Client: A phenylalanine flanked by leucines marks the site on my target, a histidine kinase from Sediminicola.

The target is: MKEVPHLNYIRELSGGDEVLEKKFIALIKNEFPIEKEIYLENLEDKKYKDTRQMVQKLKPKLNFLGLQEGYRLALRYEEDLQYEDPKLQKEFLEILERIESYINTL

My starting minibinder is: MKIIKSEKEVKKAEKLLEKALQNLYKEDKDKVLRTVKKIFKEIVGDSPSLKELMDELIKRAKELVKEGKLDNAIEFLRLAFKVLVSEVKKEEQ

The predicted pose of the binder on its target:
């Protein structure tokens, strides 16, 4: 069974402050599509250093959305990309698509 | 009319933030949070609304530190920095 994104961690960080929570959600909604697009472009061009940098930028959003197993996968993927090995790219893309579907409902 | 922070200035501020956050476990927490507030002040400038948001963000970070949730405080402050940068850009449009 695959992890489902949620806002529990963002709410914990915000301390129940709805204004802060909404600002954090808006930030994620604005940044994630751009970061995903750049990630995909870099991966397609086999720019693994730049791909790794985008995984580093995307990784915190997995944590904020409660995807703990996805975060650990991103850590391994980041390490693999340091050695120009994109073997986890399919699994990482599946995580990104799940996030995209979720934030579009918010 | 104020000029929005350049990408280079934002990147420099973010590096200073990361350096300050690395010290949260090693140093006086109040000192680290004062350094972070200084960095945030450079980003928000003279805007009264953004200064109010900054104060709310710092207050929340202090609560997390007081509760001993230092990893949460670090993640929160990283997110808070990004929110402030985003809000500055909105005000200048």
């Amino acid at each position: 069974m695959k992890e489902v994104p949620h806002l529990n961690y963002i709410r914990e960080l915000s301390g129940g402050d709805e204004v802060l929570e909404k600002k954090f959600i808006a930030l994620i909604k604005n940044e994630f599509p751009i970061e995903k697009e750049i990630y995909l472009e870099n991966l397609e061009d086999k720019k693994y250093k730049d791909t790794r940098q985008m995984v580093q930028k995307l990784k915190p959003k997995l944590n904020f959305l409660g995807l703990q197993e996805g975060y650990r996968l991103a850590l391994r993927y980041e390490e693999d990309l340091q050695y120009e090995d994109p073997k986890l790219q399919k699994e990482f893309l599946e995580i990104l698509e799940r996030i995209e579907s979720y934030i579009n409902t918010l | 009319m104020k000029i929005i922070k350049s990408e280079k200035e934002v990147k420099k501020a973010e590096k200073l933030l990361e350096k300050a956050l690395q010290n949260l476990y090693k140093e006086d927490k109040d000192k680290v949070l004062r350094t972070v507030k200084k960095i945030f002040k450079e980003i928000v400038g003279d805007s009264p609304s953004l200064k109010e948001l900054m104060d709310e963000l710092i207050k929340r970070a202090k609560e997390l530190v007081k509760e001993g949730k230092l990893d949460n405080a670090i993640e929160f402050l990283r997110l808070a920095f990004k929110v402030l940068v985003s809000e500055v850009k909105k005000e200048e449009q």

Consultant: That is the target's Phe24, and the binder faces its patch with helices 3 and 4. The structures are computer models, and every effect on binding is predicted from them, not measured.

Client: The binder's Arg60, on helix 3, hydrogen-bonds to the target's backbone at Glu12 and Leu13 and rests against Ser14 and Gly15. What does arginine 60 to asparagine do?

Consultant: The mutant is predicted to bind far worse. Asn60 keeps only the bond to the target's Leu13, probably lacking the reach for the rest.

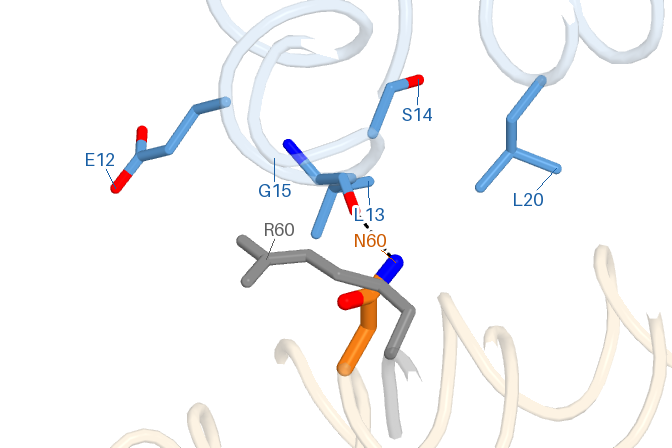
Arginine 60 to asparagine near the target's Glu12 to Gly15, with the old side chain gray, the new one orange and target residues blue. Only one of the repeated predictions is pictured each time, with dashes for its possible hydrogen bonds; the discussion ignores those that don't recur across predictions.

Client: And arginine 60 to threonine, at that same backbone?

Consultant: It comes out far behind in the prediction. Thr60 touches the target's Leu13 but makes neither backbone bond, which likely explains the loss.

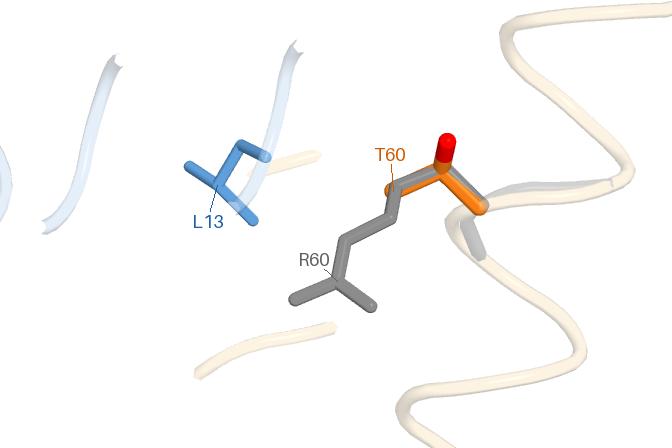
Arginine 60 to threonine by the target's Leu13, with the old binder laid onto the new pose.

Client: What about something larger there, arginine 60 to tyrosine?

Consultant: A much weaker binder is expected. No reliable pose emerges, so I can only suspect that a rigid ring cannot copy arginine's bonding.

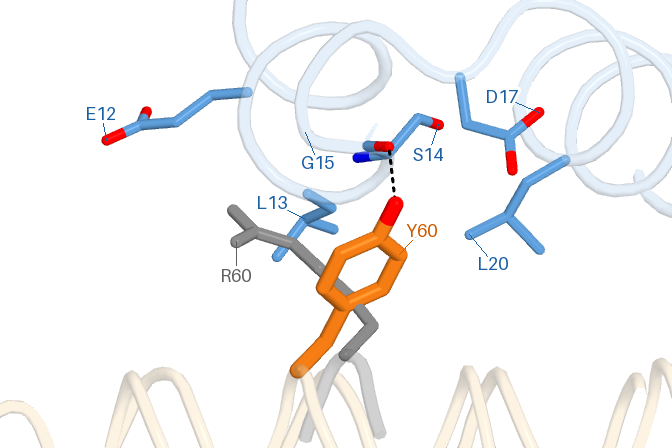
Arginine 60 to tyrosine near the target's Glu12 to Gly15.

Client: On helix 4, the binder's Val83 lies against the target's Lys23 and Phe24. How does valine 83 to tryptophan fare?

Consultant: It is predicted to bind far worse. Trp83 adds the target's Leu20, but the binder's Leu53, Leu57 and Arg60 all lose contacts. The bulky ring may push helix 3 away.

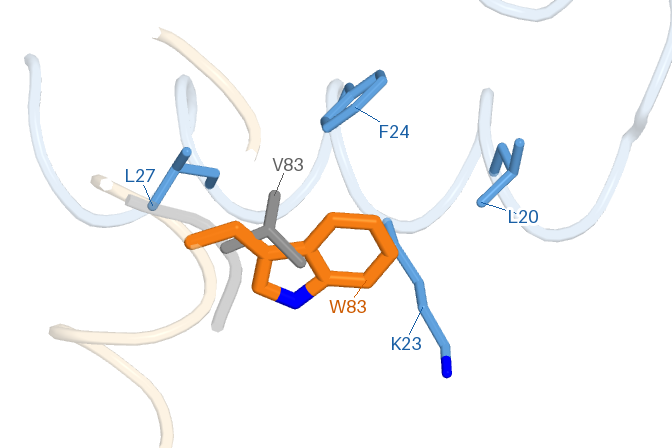
Valine 83 to tryptophan by the target's Leu20, Lys23 and Phe24.

Client: Take leucine 53 to glutamine with leucine 79 to arginine. The first leucine touches the target's Lys23, the second its Phe24, Leu27 and Phe64.

Consultant: The pair falls far behind in the prediction. The binder shifts, and Gln53 hardly reaches Lys23. Arg79 loses the target's Leu27 and forms a salt bridge with its Glu31, but nears its positive Lys61. Lost hydrophobic packing is plausible, though neither substitution can be singled out.

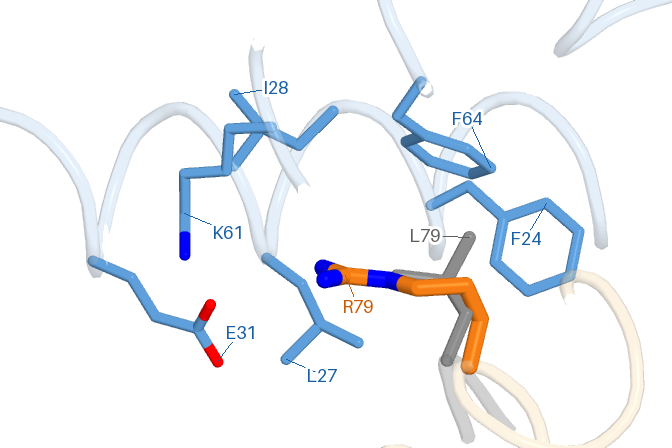
Leucine 79 to arginine among the target's Phe24, Leu27, Glu31, Lys61 and Phe64.

Client: What of phenylalanine 76 to alanine with glutamate 87 to lysine? The ring covers the target's Leu13, Leu20 and Phe24, and the glutamate pairs with its Lys23.

Consultant: This mutant is expected to be much weaker, and its placement is uncertain. Lost packing or repulsion from Lys23 could be responsible.

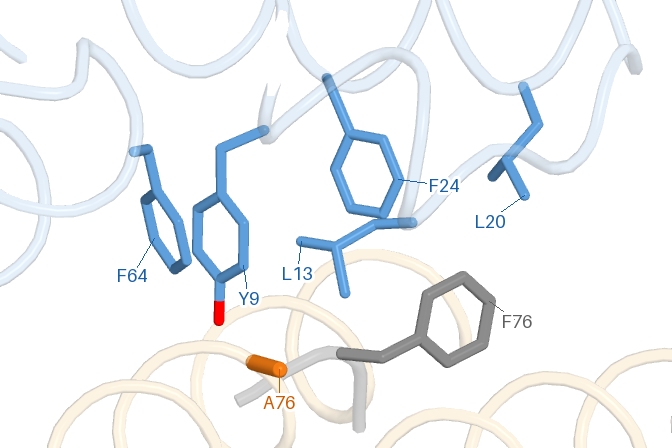
Phenylalanine 76 to alanine near the target's Leu13, Leu20 and Phe24.

Client: The binder's Leu64 only grazes the target's Leu13. And leucine 64 to lysine?

Consultant: Predicted binding is far worse. Lys64 makes little contact, while the binder's Arg60 leaves its backbone bonds for a salt bridge with the target's Asp17. The new charge may displace that nearby arginine.

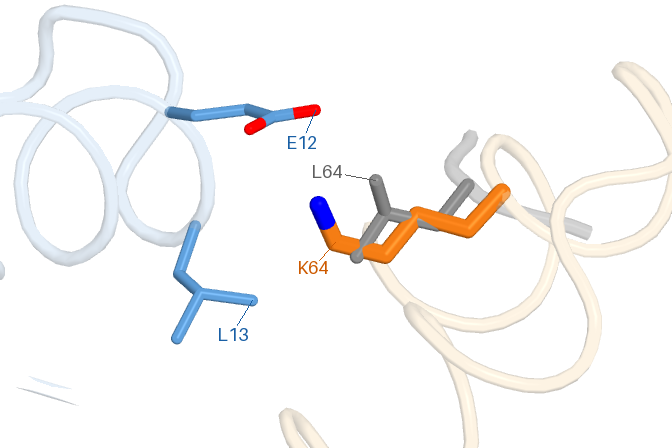
Leucine 64 to lysine beside the target's Glu12 and Leu13.

Client: The binder's Lys82 leans on the target's Leu27. What happens with lysine 82 to valine?

Consultant: It comes out behind in the prediction. Val82 still meets Leu27, so the contacts don't explain it; perhaps branched valine suits the helix less well.

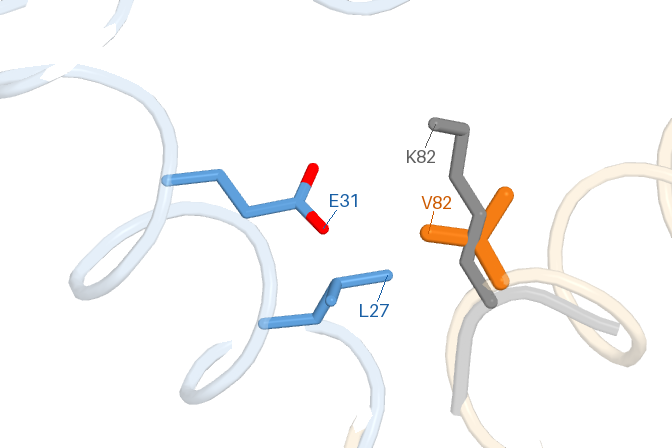
Lysine 82 to valine near the target's Leu27 and Glu31.

Client: And valine 83 to proline, against the target's Lys23 and Phe24?

Consultant: Expect a much weaker binder. There is no dependable pose, but proline cannot donate a backbone hydrogen bond and probably distorts helix 4.

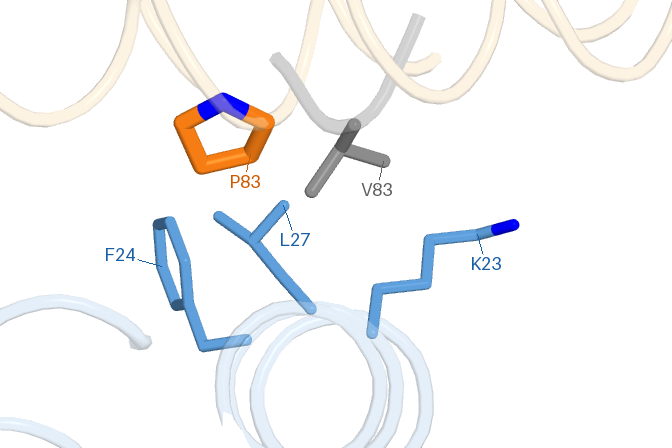
Valine 83 to proline by the target's Lys23, Phe24 and Leu27.

Client: Back beside the target's Leu27, how about lysine 82 to arginine?

Consultant: It is predicted to bind better, replacing the start as the best design so far. Arg82 keeps Leu27 and forms salt bridges with the target's Glu31 and Glu35, despite its Lys61 nearby. The binder's Arg60 also gains the target's Leu20. The broader contact may help, though charge need not be the cause.

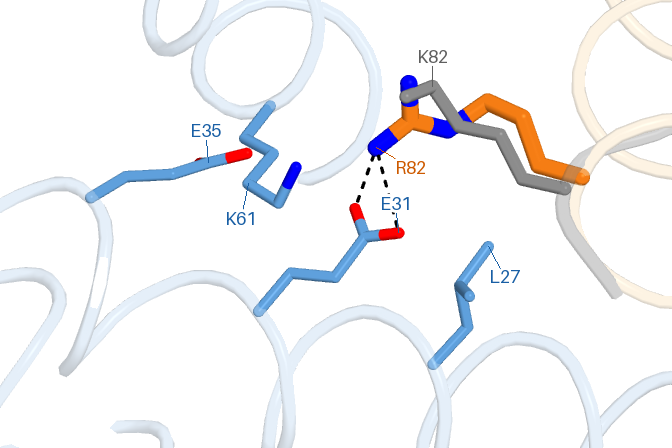
Lysine 82 to arginine among the target's Leu27, Glu31, Glu35 and Lys61.

Client: From that design, take arginine 60 to aspartate with arginine 82 to lysine, at the backbone bonds and those salt bridges.

Consultant: The prediction puts it far behind. Lys82 still pairs with the target's Glu31, but Asp60 merely brushes its Leu20. The lost backbone bonds probably matter, although the reversion may contribute.

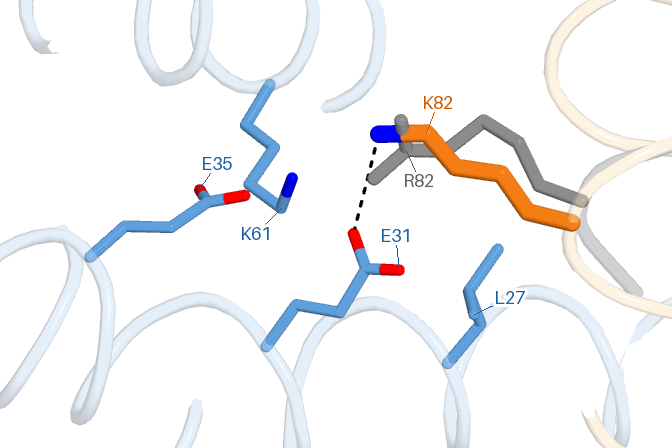
Arginine 82 to lysine among the target's Leu27, Glu31, Glu35 and Lys61.

Client: With the binder's Arg82 kept, what does arginine 60 to tyrosine do at the target's backbone?

Consultant: Again it is predicted to bind far worse, with no trustworthy pose. Arg82 apparently cannot compensate.

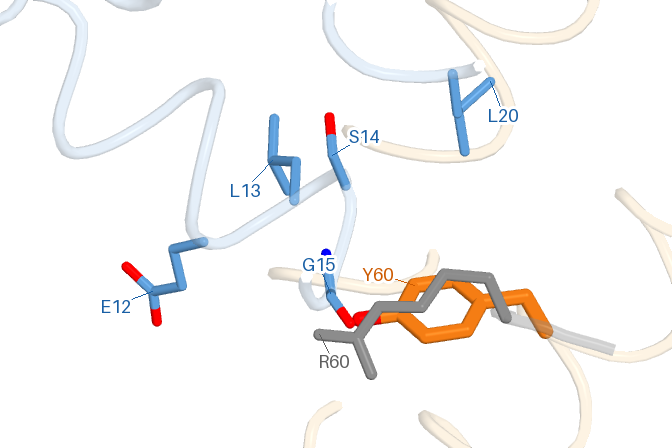
Arginine 60 to tyrosine near the target's Glu12 to Gly15 and Leu20.

Client: And phenylalanine 76 to alanine alone, over the target's Leu13, Leu20 and Phe24?

Consultant: It comes out about level in the prediction and is not kept. Ala76 retains only Leu13, which the binder's Glu75 now also touches. The ring seems dispensable, pointing to glutamate 87 to lysine in the earlier pair, though that mutant also lacks Arg82.

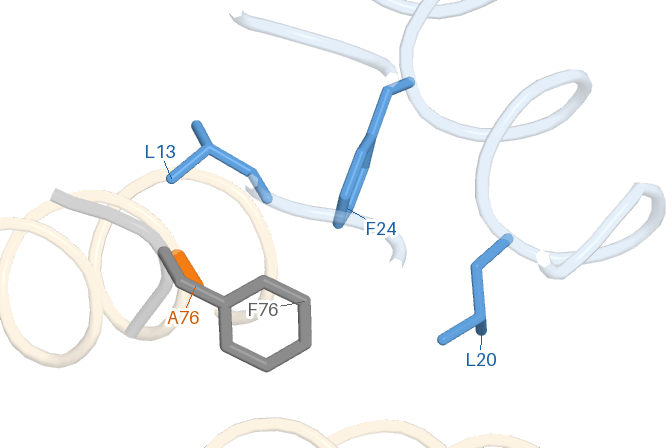
Phenylalanine 76 to alanine by the target's Leu13, Leu20 and Phe24.

Client: Consider arginine 82 to glutamate with lysine 90 to glutamate. The arginine pairs with the target's Glu31 and Glu35; the lysine skims its Asn30.

Consultant: Predicted binding is about unchanged, so Arg82 and Lys90 stay. Glu82 still touches the target's Leu27 but faces its negative Glu31, and Glu90 remains peripheral. The contacts don't explain this tolerance: either the salt bridges matter little or the substitutions offset each other.

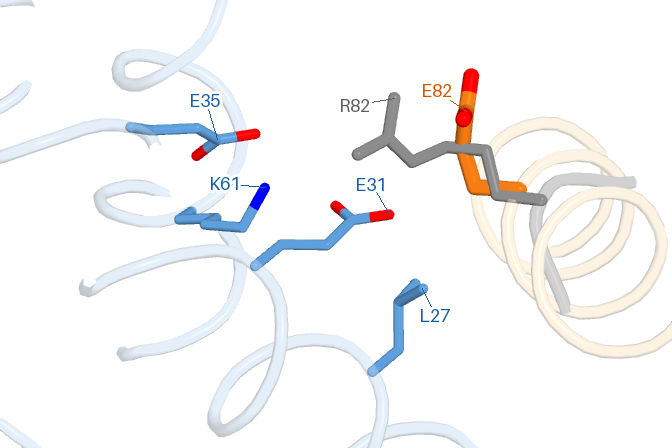
Arginine 82 to glutamate among the target's Leu27, Glu31, Glu35 and Lys61.

Client: What about leucine 57 to isoleucine with asparagine 72 to aspartate? The leucine touches the target's Leu20; the asparagine touches its Leu13 and hydrogen-bonds to its Tyr9 and Glu12.

Consultant: This mutant comes out ahead in the prediction and becomes the best design so far. Ile57 scarcely meets Leu20. Asp72 keeps the Tyr9 bond and lies against Tyr9 and Leu13, despite negative Glu12 nearby. A carboxylate may accept tyrosine's hydrogen bond better, but either substitution could be responsible.

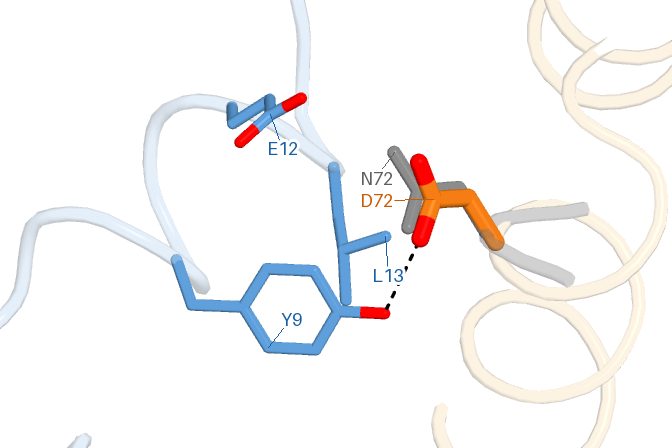
Asparagine 72 to aspartate by the target's Tyr9, Glu12 and Leu13.

Client: On that design, take arginine 60 to leucine, at the backbone bonds, with alanine 80 to arginine, where alanine just reaches the target's Phe24.

Consultant: It is expected to be a far weaker binder, and no clear pose results. Leucine's side chain cannot hydrogen-bond, and Arg80 may crowd a hydrophobic patch; their effects cannot be separated.

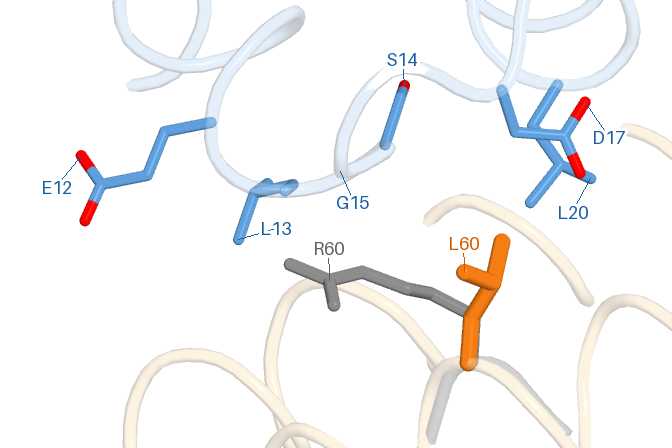
Arginine 60 to leucine near the target's Glu12 to Gly15, with the mutant laid onto the earlier design's pose.

Client: The binder's Asp72 bonds to the target's Tyr9. How does aspartate 72 to leucine fare?

Consultant: It is predicted to bind worse. Leu72 touches the target's Tyr9, Glu12 and Leu13, but that packing probably cannot replace the hydrogen bond.

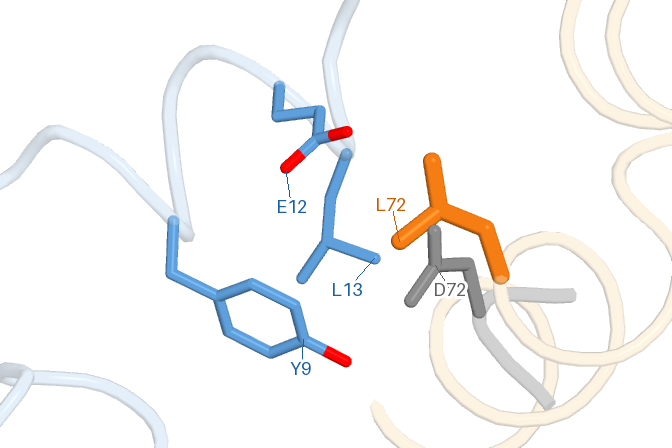
Aspartate 72 to leucine by the target's Tyr9, Glu12 and Leu13.

Client: And aspartate 72 to tryptophan, beside the same tyrosine?

Consultant: That too comes out behind in the prediction. Trp72 touches the same residues without the bond. The binder's Glu75 now bonds to the target's Tyr9 and Asn63 but, as with leucine, leaves its Phe64. Either loss may count.

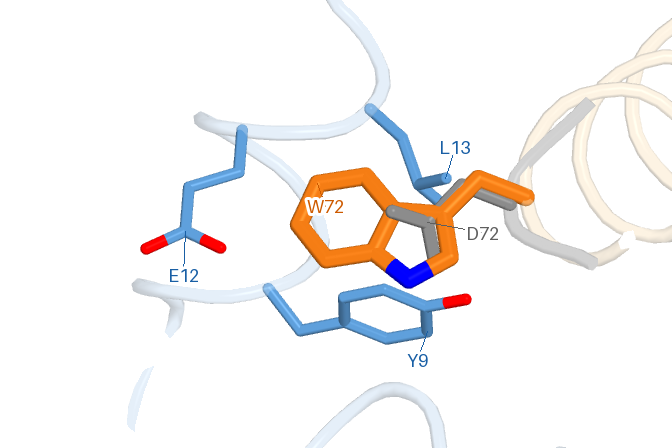
Aspartate 72 to tryptophan by the target's Tyr9, Glu12 and Leu13.

Client: Which design is best overall?

Consultant: The one carrying leucine 57 to isoleucine, asparagine 72 to aspartate and lysine 82 to arginine. It is predicted to bind far better than the start, with a confidently modelled interface.

Its sequence is: MKIIKSEKEVKKAEKLLEKALQNLYKEDKDKVLRTVKKIFKEIVGDSPSLKELMDEIIKRAKELVKEGKLDDAIEFLRLAFRVLVSEVKKEEQ

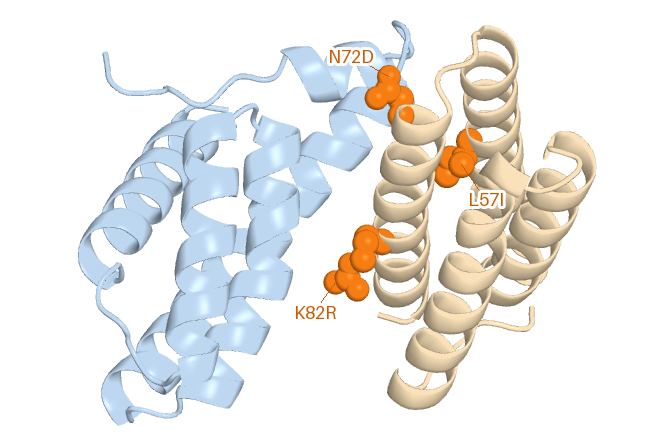
The final complex, with the target pale blue, the binder pale orange and side chains that differ from the start as orange spheres.

Client: So what does this target want from a binder?

Consultant: Above all, the predictions favor arginine at binder position 60, bonded to the target's backbone at Glu12 and Leu13. They also favor a small hydrogen-bond acceptor at 72 for the target's Tyr9, and arginine at 82 over its Leu27, though the role of that charge is unsettled. Compact valine suits 83, against the target's Phe24. Leucine at 79 and glutamate at 87 look worth keeping, on evidence from paired substitutions only, while the ring at 76 appears optional. The predictions argue against replacing Arg60, and against lysine at 64, leucine or tryptophan at 72, valine at 82, and tryptophan or proline at 83.